Student: What surface of the target does this antibody Fv cover? The target is UniProt Q10081: MSNLEFVYKYFNSLDVKELYDIYLLRTNVFVVEQKCAYPEVDEIDLKCGHLMLRNANGKLVAYARLIPEQQQTVRIGRVVVDPDERKNGYGRKLMLQALETSKQEFSSSKTFVLSSQEYAQPLYRSVGFKKCSDAYLEDGIPHVEMRLEL
The starting design is: VH: QVQLVQSGAEVKKPGSSVKVSCKASGYTFTDYYMHWVRQAPGQGLEWIGEIDPSDSYTDYNQKFKGRATITADKSTSTAYMELSSLRSEDTAVYYCAREWEELYMVPFDYWGQGTLVTVSS VL: QIQLTQSPSSLSASVGDRVTITCSASQSISYMYWYQQKPGKAPKAWIYGASSLESGVPSRFSGSGSGTDYTLTISSLQPEDFATYYCQQYTSYPLTFGGGTKVEIK

Structure prediction before any mutation:
């Protein structure tokens, strides 16, 4: 049996250590590793759910945020896996749990969306997302919108 | 274990067509995109296109537009690549490659053994 | 589309030599990937996520780089390392590969 634990909290329920772990993981990958000059911390974090995957040692190994939108839609964003924990299938496990948690927490949701860099499409395809736009640039980086309908 | 087994070598005349097959086993065929990549003798690798076997969605490198047709047969777990209006520069080894779902990893985890297509008069 | 230019196209080296292969992209790359190919065989996954080694890849291999300029280094060349190495990008469609670097016995 896996010693993995999923933890889901809305922003106001996060403790300071959880918030620290989330921002450390996100900034280490998106800002440091990928060298993306985006404002990584934004106001959306204050208004969304935060899905954490922890291993048996309590280390945050993967993370995503769940953002309720209009028209029965949930946006999944900031999908990330710790650099030392890759090749363990944690990205797919996280996405499957993100869908399950969204159904539980946003029971009227019928549509799931995300904006994907091109290299990340294989992960989202593996859980049922399909490309639904042409490529567009977001701060100079190619992205595509992807969608999953229930 | 995952296997991708391709059809045998072919010799074709200019102006004809070739259809290469790639039979998949050891996994759920419709869960993974299949890609086609070719390699001319002594040359590098060139991406031809991709297919989602679950719904037959395809995308192609513009270089092959109008000549390449990628298809999939769910009932036999087999992908196909057809290249028409063959020219001598289409002589190459043609590979199928499975898209890998692991985030950050190389895109193609399993490759077929390759199919040599020779175009000569 | 993003062009990848590998240098050199071929090199001759002796067992024990340090070997460096470069891959230059026409645009900034999110992640550069590397494959090893032996004659008559399909390419094998070698380096991912810019600098991470695939399972079974010896520690004498390393990858580095960012933006447009990437390298693959072999610190002490071994007989089994004689092969052709390709870089690949998945930042923008169409997917593209470098022209390859053939590493040969001197």
């Amino acid at each position: 049996m896996s010693n993995l634990e999923f933890v889901y909290k809305y922003f106001n329920s996060l403790d300071v250590k959880e918030l620290y772990d989330i921002y450390l993981l996100r900034t280490n990958v998106f800002v440091v590793e990928q060298k993306c000059a985006y404002p990584e911390v934004d106001e959306i974090d204050l208004k969304c759910g935060h899905l954490m995957l922890r291993n048996a040692n309590g280390k945050l190994v993967a993370y995503a945020r769940l953002i309720p939108e209009q028209q029965q839609t949930v946006r999944i964003g900031r999908v990330v896996v710790d650099p030392d924990e890759r090749k363990n299938g944690y990205g797919r496990k996280l996405m499957l749990q993100a869908l399950e948690t969204s159904k539980q927490e946003f029971s009227s949701s019928k549509t799931f969306v995300l904006s994907s860099q091109e290299y990340a499409q294989p992960l989202y395809r593996s859980v049922g997302f399909k490309k639904c736009s042409d490529a567009y640039l977001e701060d100079g980086i190619p992205h595509v919108e992807m969608r999953l309908e229930l | 274990q995952v296997q991708l087994v391709q059809s045998g070598a072919e010799v074709k005349k200019p102006g004809s067509s070739v259809k290469v097959s790639c039979k998949a086993s050891g996994y759920t065929f419709t869960d993974y995109y299949m890609h086609w990549v070719r390699q001319a003798p002594g040359q590098g690798l060139e991406w031809i296109g991709e297919i989602d076997p679950s719904d037959s969605y395809t995308d192609y490198n513009q270089k092959f537009k109008g000549r390449a047709t990628i298809t999939a047969d769910k009932s036999t777990s087999t992908a196909y690549m057809e290249l028409s209006s063959l020219r001598s520069e289409d002589t190459a080894v043609y590979y199928c490659a499975r898209e890998w779902e692991e985030l950050y990893m190389v895109p193609f985890d399993y490759w077929g053994q390759g199919t040599l297509v020779t175009v000569s008069s | 589309q993003i062009q990848l230019t590998q240098s050199p196209s071929s090199l001759s080296a002796s067992v024990g030599d340090r070997v460096t292969i470069t891959c230059s992209a026409s645009q900034s790359i999110s992640y550069m990937y590397w494959y090893q190919q032996k004659p008559g065989k399909a390419p094998k996954a070698w380096i991912y996520g810019a600098s991470s080694l695939e399972s079974g890849v010896p520690s004498r291999f390393s990858g580095s780089g960012s933006g447009t300029d990437y390298t693959l280094t072999i610190s002490s060349l071994q007989p089994e390392d004689f092969a052709t190495y390709y870089c690949q990008q998945y930042t923008s469609y169409p997917l593209t590969f470098g022209g390859g670097t053939k590493v040969e016995i001197k």

Tutor: It covers helices and loops, including a hydrophobic patch around V81, A120 and L123, the basic residues K87, R125 and K130, and a polar stretch around Q34. Binder residues carry HC or LC for heavy or light chain, target residues have no prefix, and numbering runs sequentially along each chain. Every structure and effect on binding here is computed rather than measured.

Student: What do HC Y104W and LC T91S do together?

Tutor: HC Y104, in CDR-H3, hydrogen bonds to the V81 backbone and lies against V81, R86 and Y119, while LC T91 touches P142. Predicted binding is much weaker. The tryptophan meets V80, V81 and R86 but loses Y119 and the hydrogen bond, and the serine only grazes E118 and P142. Losing the tyrosine hydroxyl is a likely cause, though neither mutation is isolated.

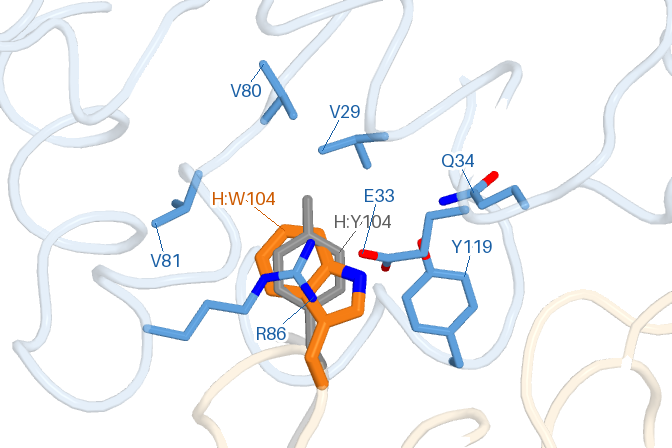
HC Y104W near V81, R86 and Y119, with the old side chain gray, the new one orange and target residues blue. Only one of the repeated predictions is pictured each time, with dashes for its possible hydrogen bonds; the description keeps to bonds found in a majority of the models.

Student: What about LC S55D?

Tutor: This CDR-L2 serine hydrogen bonds to K87. The variant is predicted to bind more weakly. Aspartate forms a salt bridge with K87, but HC D52 and HC S54 let go of K130. The new charge pair may not repay the cost of shedding water.

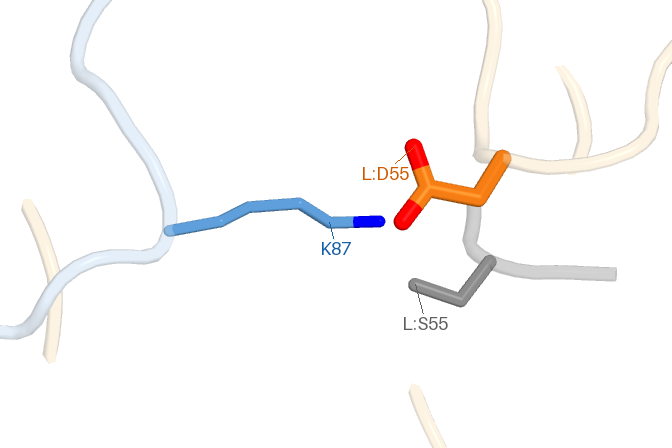
LC S55D beside K87.

Student: And HC E101Y with HC L103F?

Tutor: In CDR-H3, HC E101 rests on S126, and HC L103 on A120 and L123. Predicted binding weakens. The tyrosine adds P122 and L123, and the phenylalanine reaches V79, V81, G91 and Y124. Bonds to K130 are lost elsewhere, but the contacts offer no clear explanation.

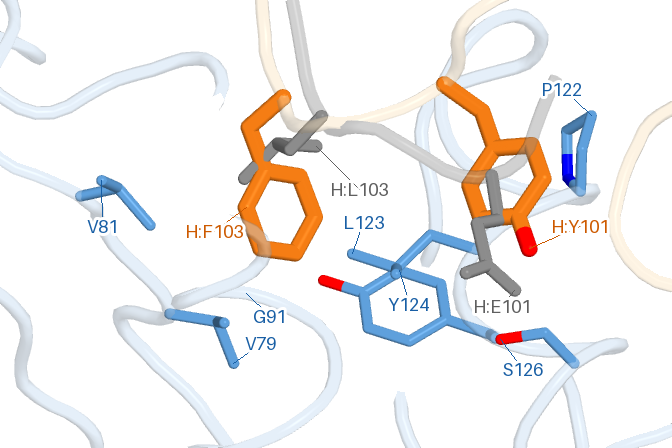
HC L103F and HC E101Y among V79, V81, P122, L123 and S126.

Student: How do HC W33 and LC T30 fare, from the mutations HC Y33W and LC S30T?

Tutor: HC Y33 lies against R125, while LC S30 hydrogen bonds to Q117 and touches Y119. This variant is predicted to bind more tightly and becomes the best design so far. The tryptophan spans Q121, P122 and R125, and the threonine keeps the Q117 bond and meets Q34. HC D52 and HC D55 gain salt bridges to R125. A broader ring and an extra methyl plausibly improve the fit, but their shares cannot be separated.

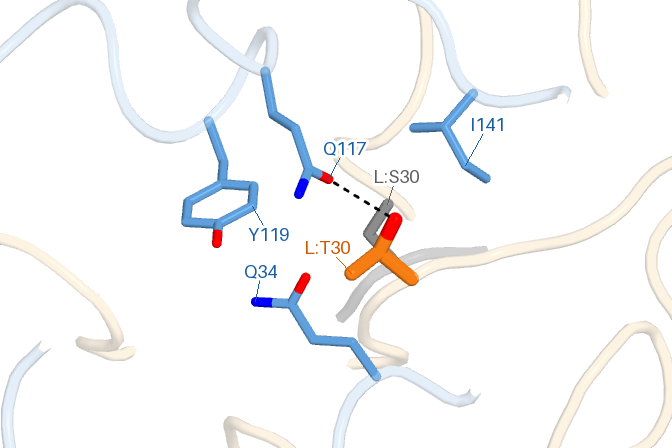
LC S30T with Q34, Q117, Y119 and I141.

Student: From there, what happens with HC Y57S and LC S28Y?

Tutor: HC Y57 touches R125 and hydrogen bonds to K131, and LC S28 just brushes I141. Predicted binding is about the same, so neither is kept. LC Y28 bonds to the Q34 backbone and contacts Q34, C36 and I141, whereas HC S57 has no lasting contact. A gain may be cancelling a loss.

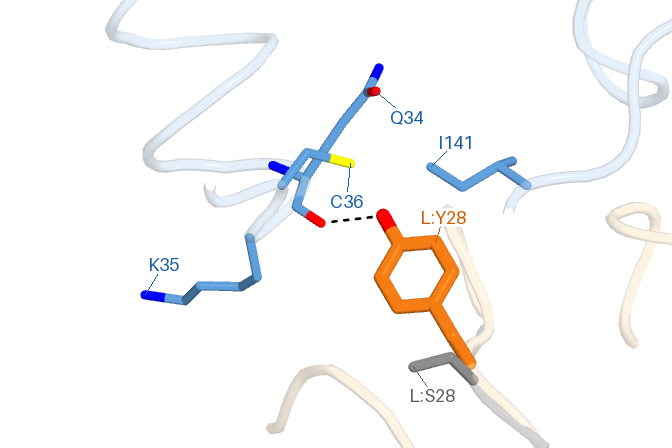
LC S28Y with Q34, K35, C36 and I141.

Student: What does HC D52L do?

Tutor: This CDR-H2 aspartate has a salt bridge with R125. With leucine, predicted binding is weaker. It hardly reaches K130, and HC D55 also loses its bridge to R125. This basic patch probably prefers a carboxylate to a hydrocarbon of similar size.

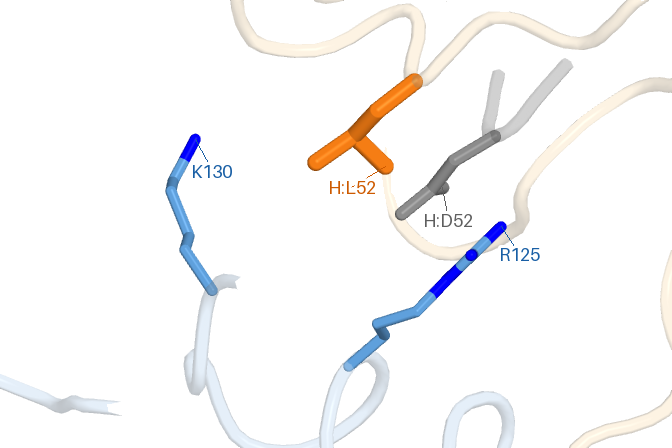
HC D52L near R125 and K130.

Student: And LC S52E?

Tutor: The serine, in CDR-L2, makes no stable contact with the target. Predicted binding is essentially unchanged, and the mutation is not kept. Glutamate finds no partner either, which may be why.

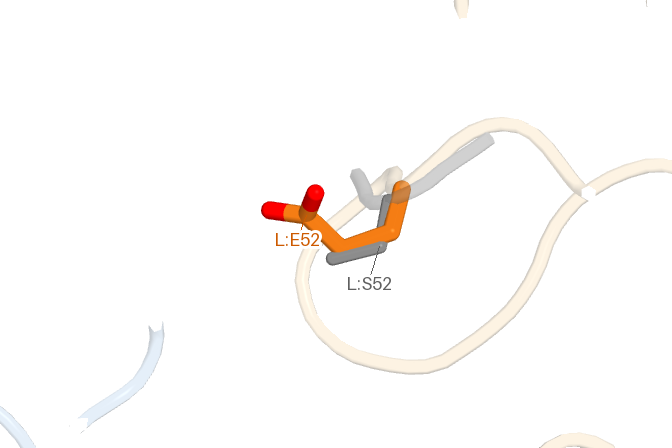
LC S52E, with no target residue near enough to draw.

Student: What about HC W100G, HC V106T and LC S28Y?

Tutor: HC W100 sits against K87 and G89, HC V106 has no steady contact, and LC S28 grazes I141. Predicted binding is stronger, so all three join the best design so far. LC Y28 again bonds to the Q34 backbone and touches C36 and I141. The glycine skims P122, the threonine stays clear, and HC E99 gains a salt bridge to R125. The tyrosine's reach may help, and glycine may let CDR-H3 settle differently, but no single mutation can take the credit.

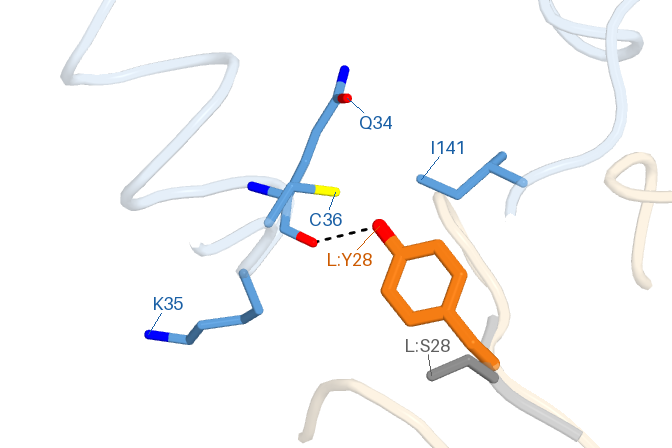
LC S28Y beside Q34, C36 and I141.

Student: How about HC D31S, HC E101Y, HC L103F and HC M105D?

Tutor: HC D31 has no lasting contact. HC E101 now pairs with R92 and touches S126, HC L103 meets A120 and L123, and HC M105 leans on K87. The combination is predicted to bind more weakly. The tyrosine covers R92, P122, L123 and S126, and the phenylalanine adds V79 and Y119. HC S31 remains unengaged, and HC D105 touches K87 without a salt bridge. Losing the bridges from HC E101 to R92 and HC E99 to R125 may outweigh the added packing.

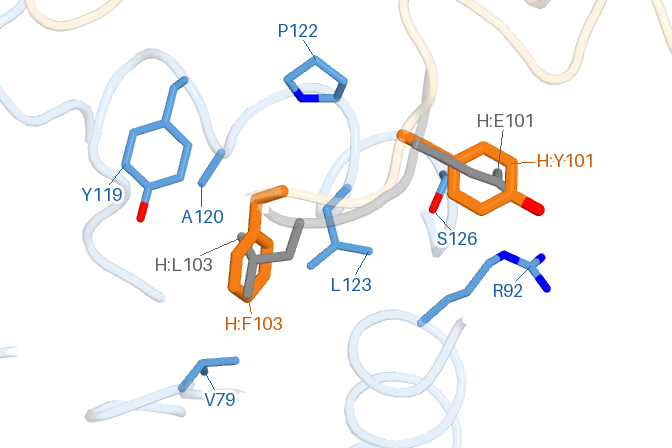
HC L103F and HC E101Y with V79, R92, Y119, L123 and S126.

Student: Suppose HC E101Y, HC L103F and HC M105D come with HC Y57S instead?

Tutor: The CDR-H3 residues start from the same contacts, and HC Y57 by now only brushes K131. Predicted binding stays level with the best design so far, which stands. HC F103 contacts V79, V81, G91, A120 and L123, HC Y101 lies on R92, P122 and S126, and HC D105 forms a salt bridge with K87. HC S57 has no steady partner. These gains may only balance the lost charge pair with R92.

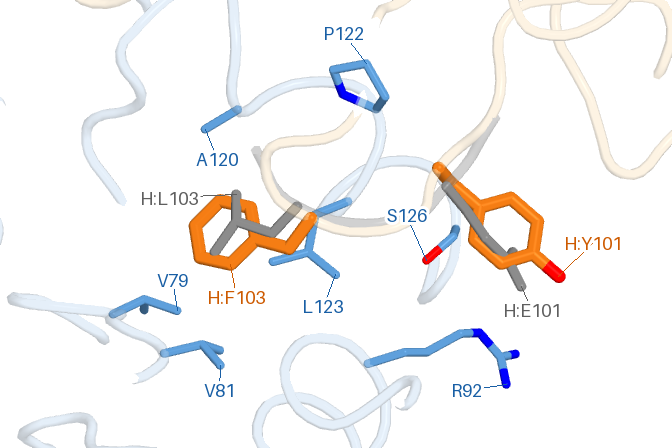
HC L103F and HC E101Y with V79, V81, R92, P122 and L123.

Student: And just HC Y57S with HC E101Y?

Tutor: They replace the light touch on K131 and the glutamate's contacts with R92 and S126. There is no clear change in predicted binding, and the pair is not carried forward. The serine is disengaged, while the tyrosine covers R92, P122 and S126, apparently an even trade for the salt bridge.

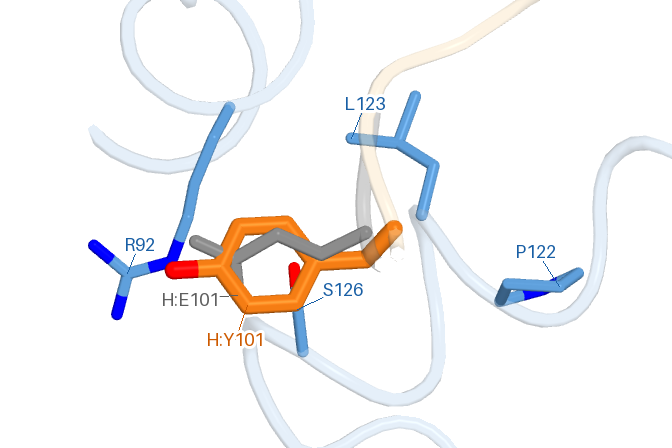
HC E101Y with R92, P122, L123 and S126.

Student: What of HC E101Y, HC M105D and LC S52E?

Tutor: Beforehand, HC E101 meets R92 and S126, HC M105 touches K87, and LC S52 has no stable contact. The variant is predicted to bind about as tightly, so nothing is kept. The tyrosine packs as before, the aspartate pairs with K87, and LC E52 remains free. HC E99 loses its bridge to R125 and HC Y104 loses Y119, perhaps offsetting the gains.

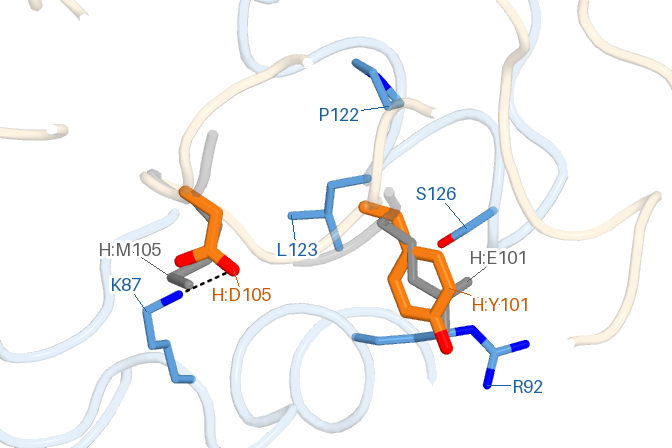
HC E101Y and HC M105D with K87, R92, P122 and S126.

Student: What happens with HC Y57S, HC E101Y, HC L103F, HC M105D and LC S52E?

Tutor: HC Y57 grazes K131, HC E101 meets R92 and S126, HC L103 touches A120 and L123, HC M105 rests on K87, and LC S52 is free. Predicted binding is stronger, and this becomes the best design so far. HC F103 extends to V79, V81 and G91, HC Y101 covers R92, P122 and S126, and both HC D105 and LC E54 form salt bridges with K87. HC S57 and LC E52 make no steady contact.

Only LC S52E separates this from the four-mutation variant that came out level, yet alone it made no clear difference on an earlier design. Longer-range attraction to the basic surface is possible, but the contacts do not explain the step.

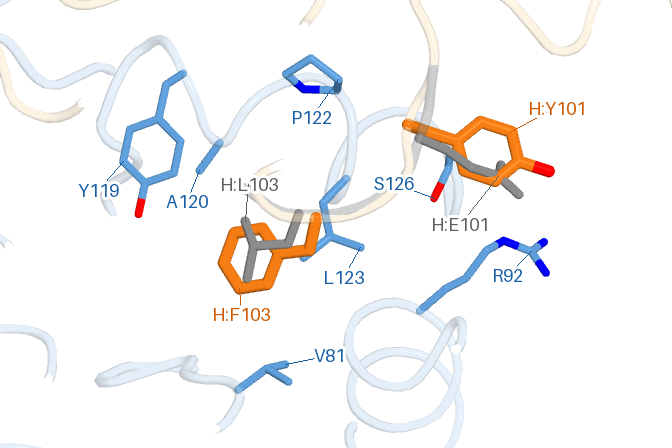
HC L103F and HC E101Y with V81, R92, A120, P122 and L123.

Student: And HC D31S with the reversions HC F103L and LC Y28S?

Tutor: HC D31 has no stable contact, HC F103 covers the hydrophobic patch, and LC Y28 bonds to the Q34 backbone and touches Q34 and I141. This variant is predicted to bind more weakly. Leucine retains only A120 and L123, and neither serine holds on to the target. Losing the two rings is a plausible cause, though HC D31S may contribute, since both variants containing it have weaker predicted binding.

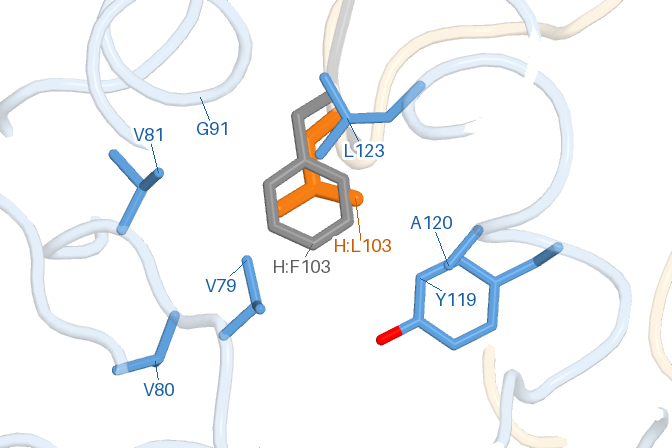
HC F103L with V79, V81, G91, A120 and L123.

Student: Which design is best overall?

Tutor: The one carrying HC Y33W, HC Y57S, HC W100G, HC E101Y, HC L103F, HC M105D and HC V106T, with LC S28Y, LC S30T and LC S52E. It is predicted to bind far more tightly than the starting design, and its interface is modelled with confidence. Its sequence is: VH: QVQLVQSGAEVKKPGSSVKVSCKASGYTFTDYWMHWVRQAPGQGLEWIGEIDPSDSSTDYNQKFKGRATITADKSTSTAYMELSSLRSEDTAVYYCAREGYEFYDTPFDYWGQGTLVTVSS VL: QIQLTQSPSSLSASVGDRVTITCSASQYITYMYWYQQKPGKAPKAWIYGASELESGVPSRFSGSGSGTDYTLTISSLQPEDFATYYCQQYTSYPLTFGGGTKVEIK

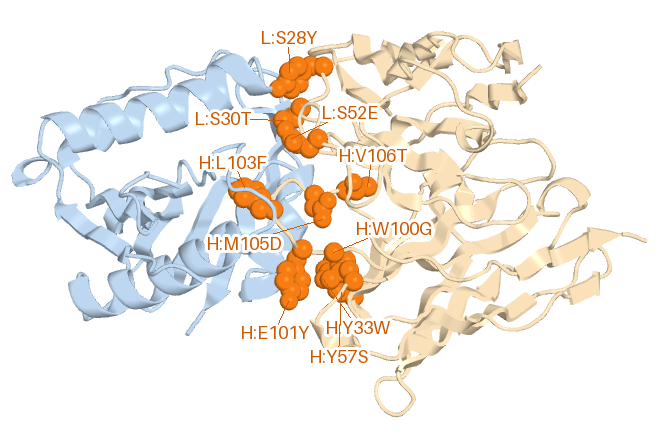
The final complex, with the target pale blue, the binder pale orange and the side chains changed from the start as orange spheres.

Student: So what does this target want from a binder?

Tutor: The predictions favor aromatic side chains on and around the hydrophobic patch. HC Y104 packs there while bonding to the V81 backbone, and HC F103 and HC Y101 widen the coverage, although that pair succeeds only alongside other mutations. Around Q34, Q117 and Y119, they favor residues that both pack and hydrogen bond: LC Y28, LC T30, LC Y31 and LC Y90.

They also favor well-placed acids facing the basic residues: HC E50 and HC E99 at R125, with the ring of HC W33 against it, HC D52 and HC D55 at K130, and HC D105 and LC E54 at K87.

They argue against HC D52L and LC S55D and, less certainly because neither is isolated, against HC Y104W and HC D31S. An extra contact or salt bridge does not guarantee stronger predicted binding, so each mutation needs judging in the design that carries it.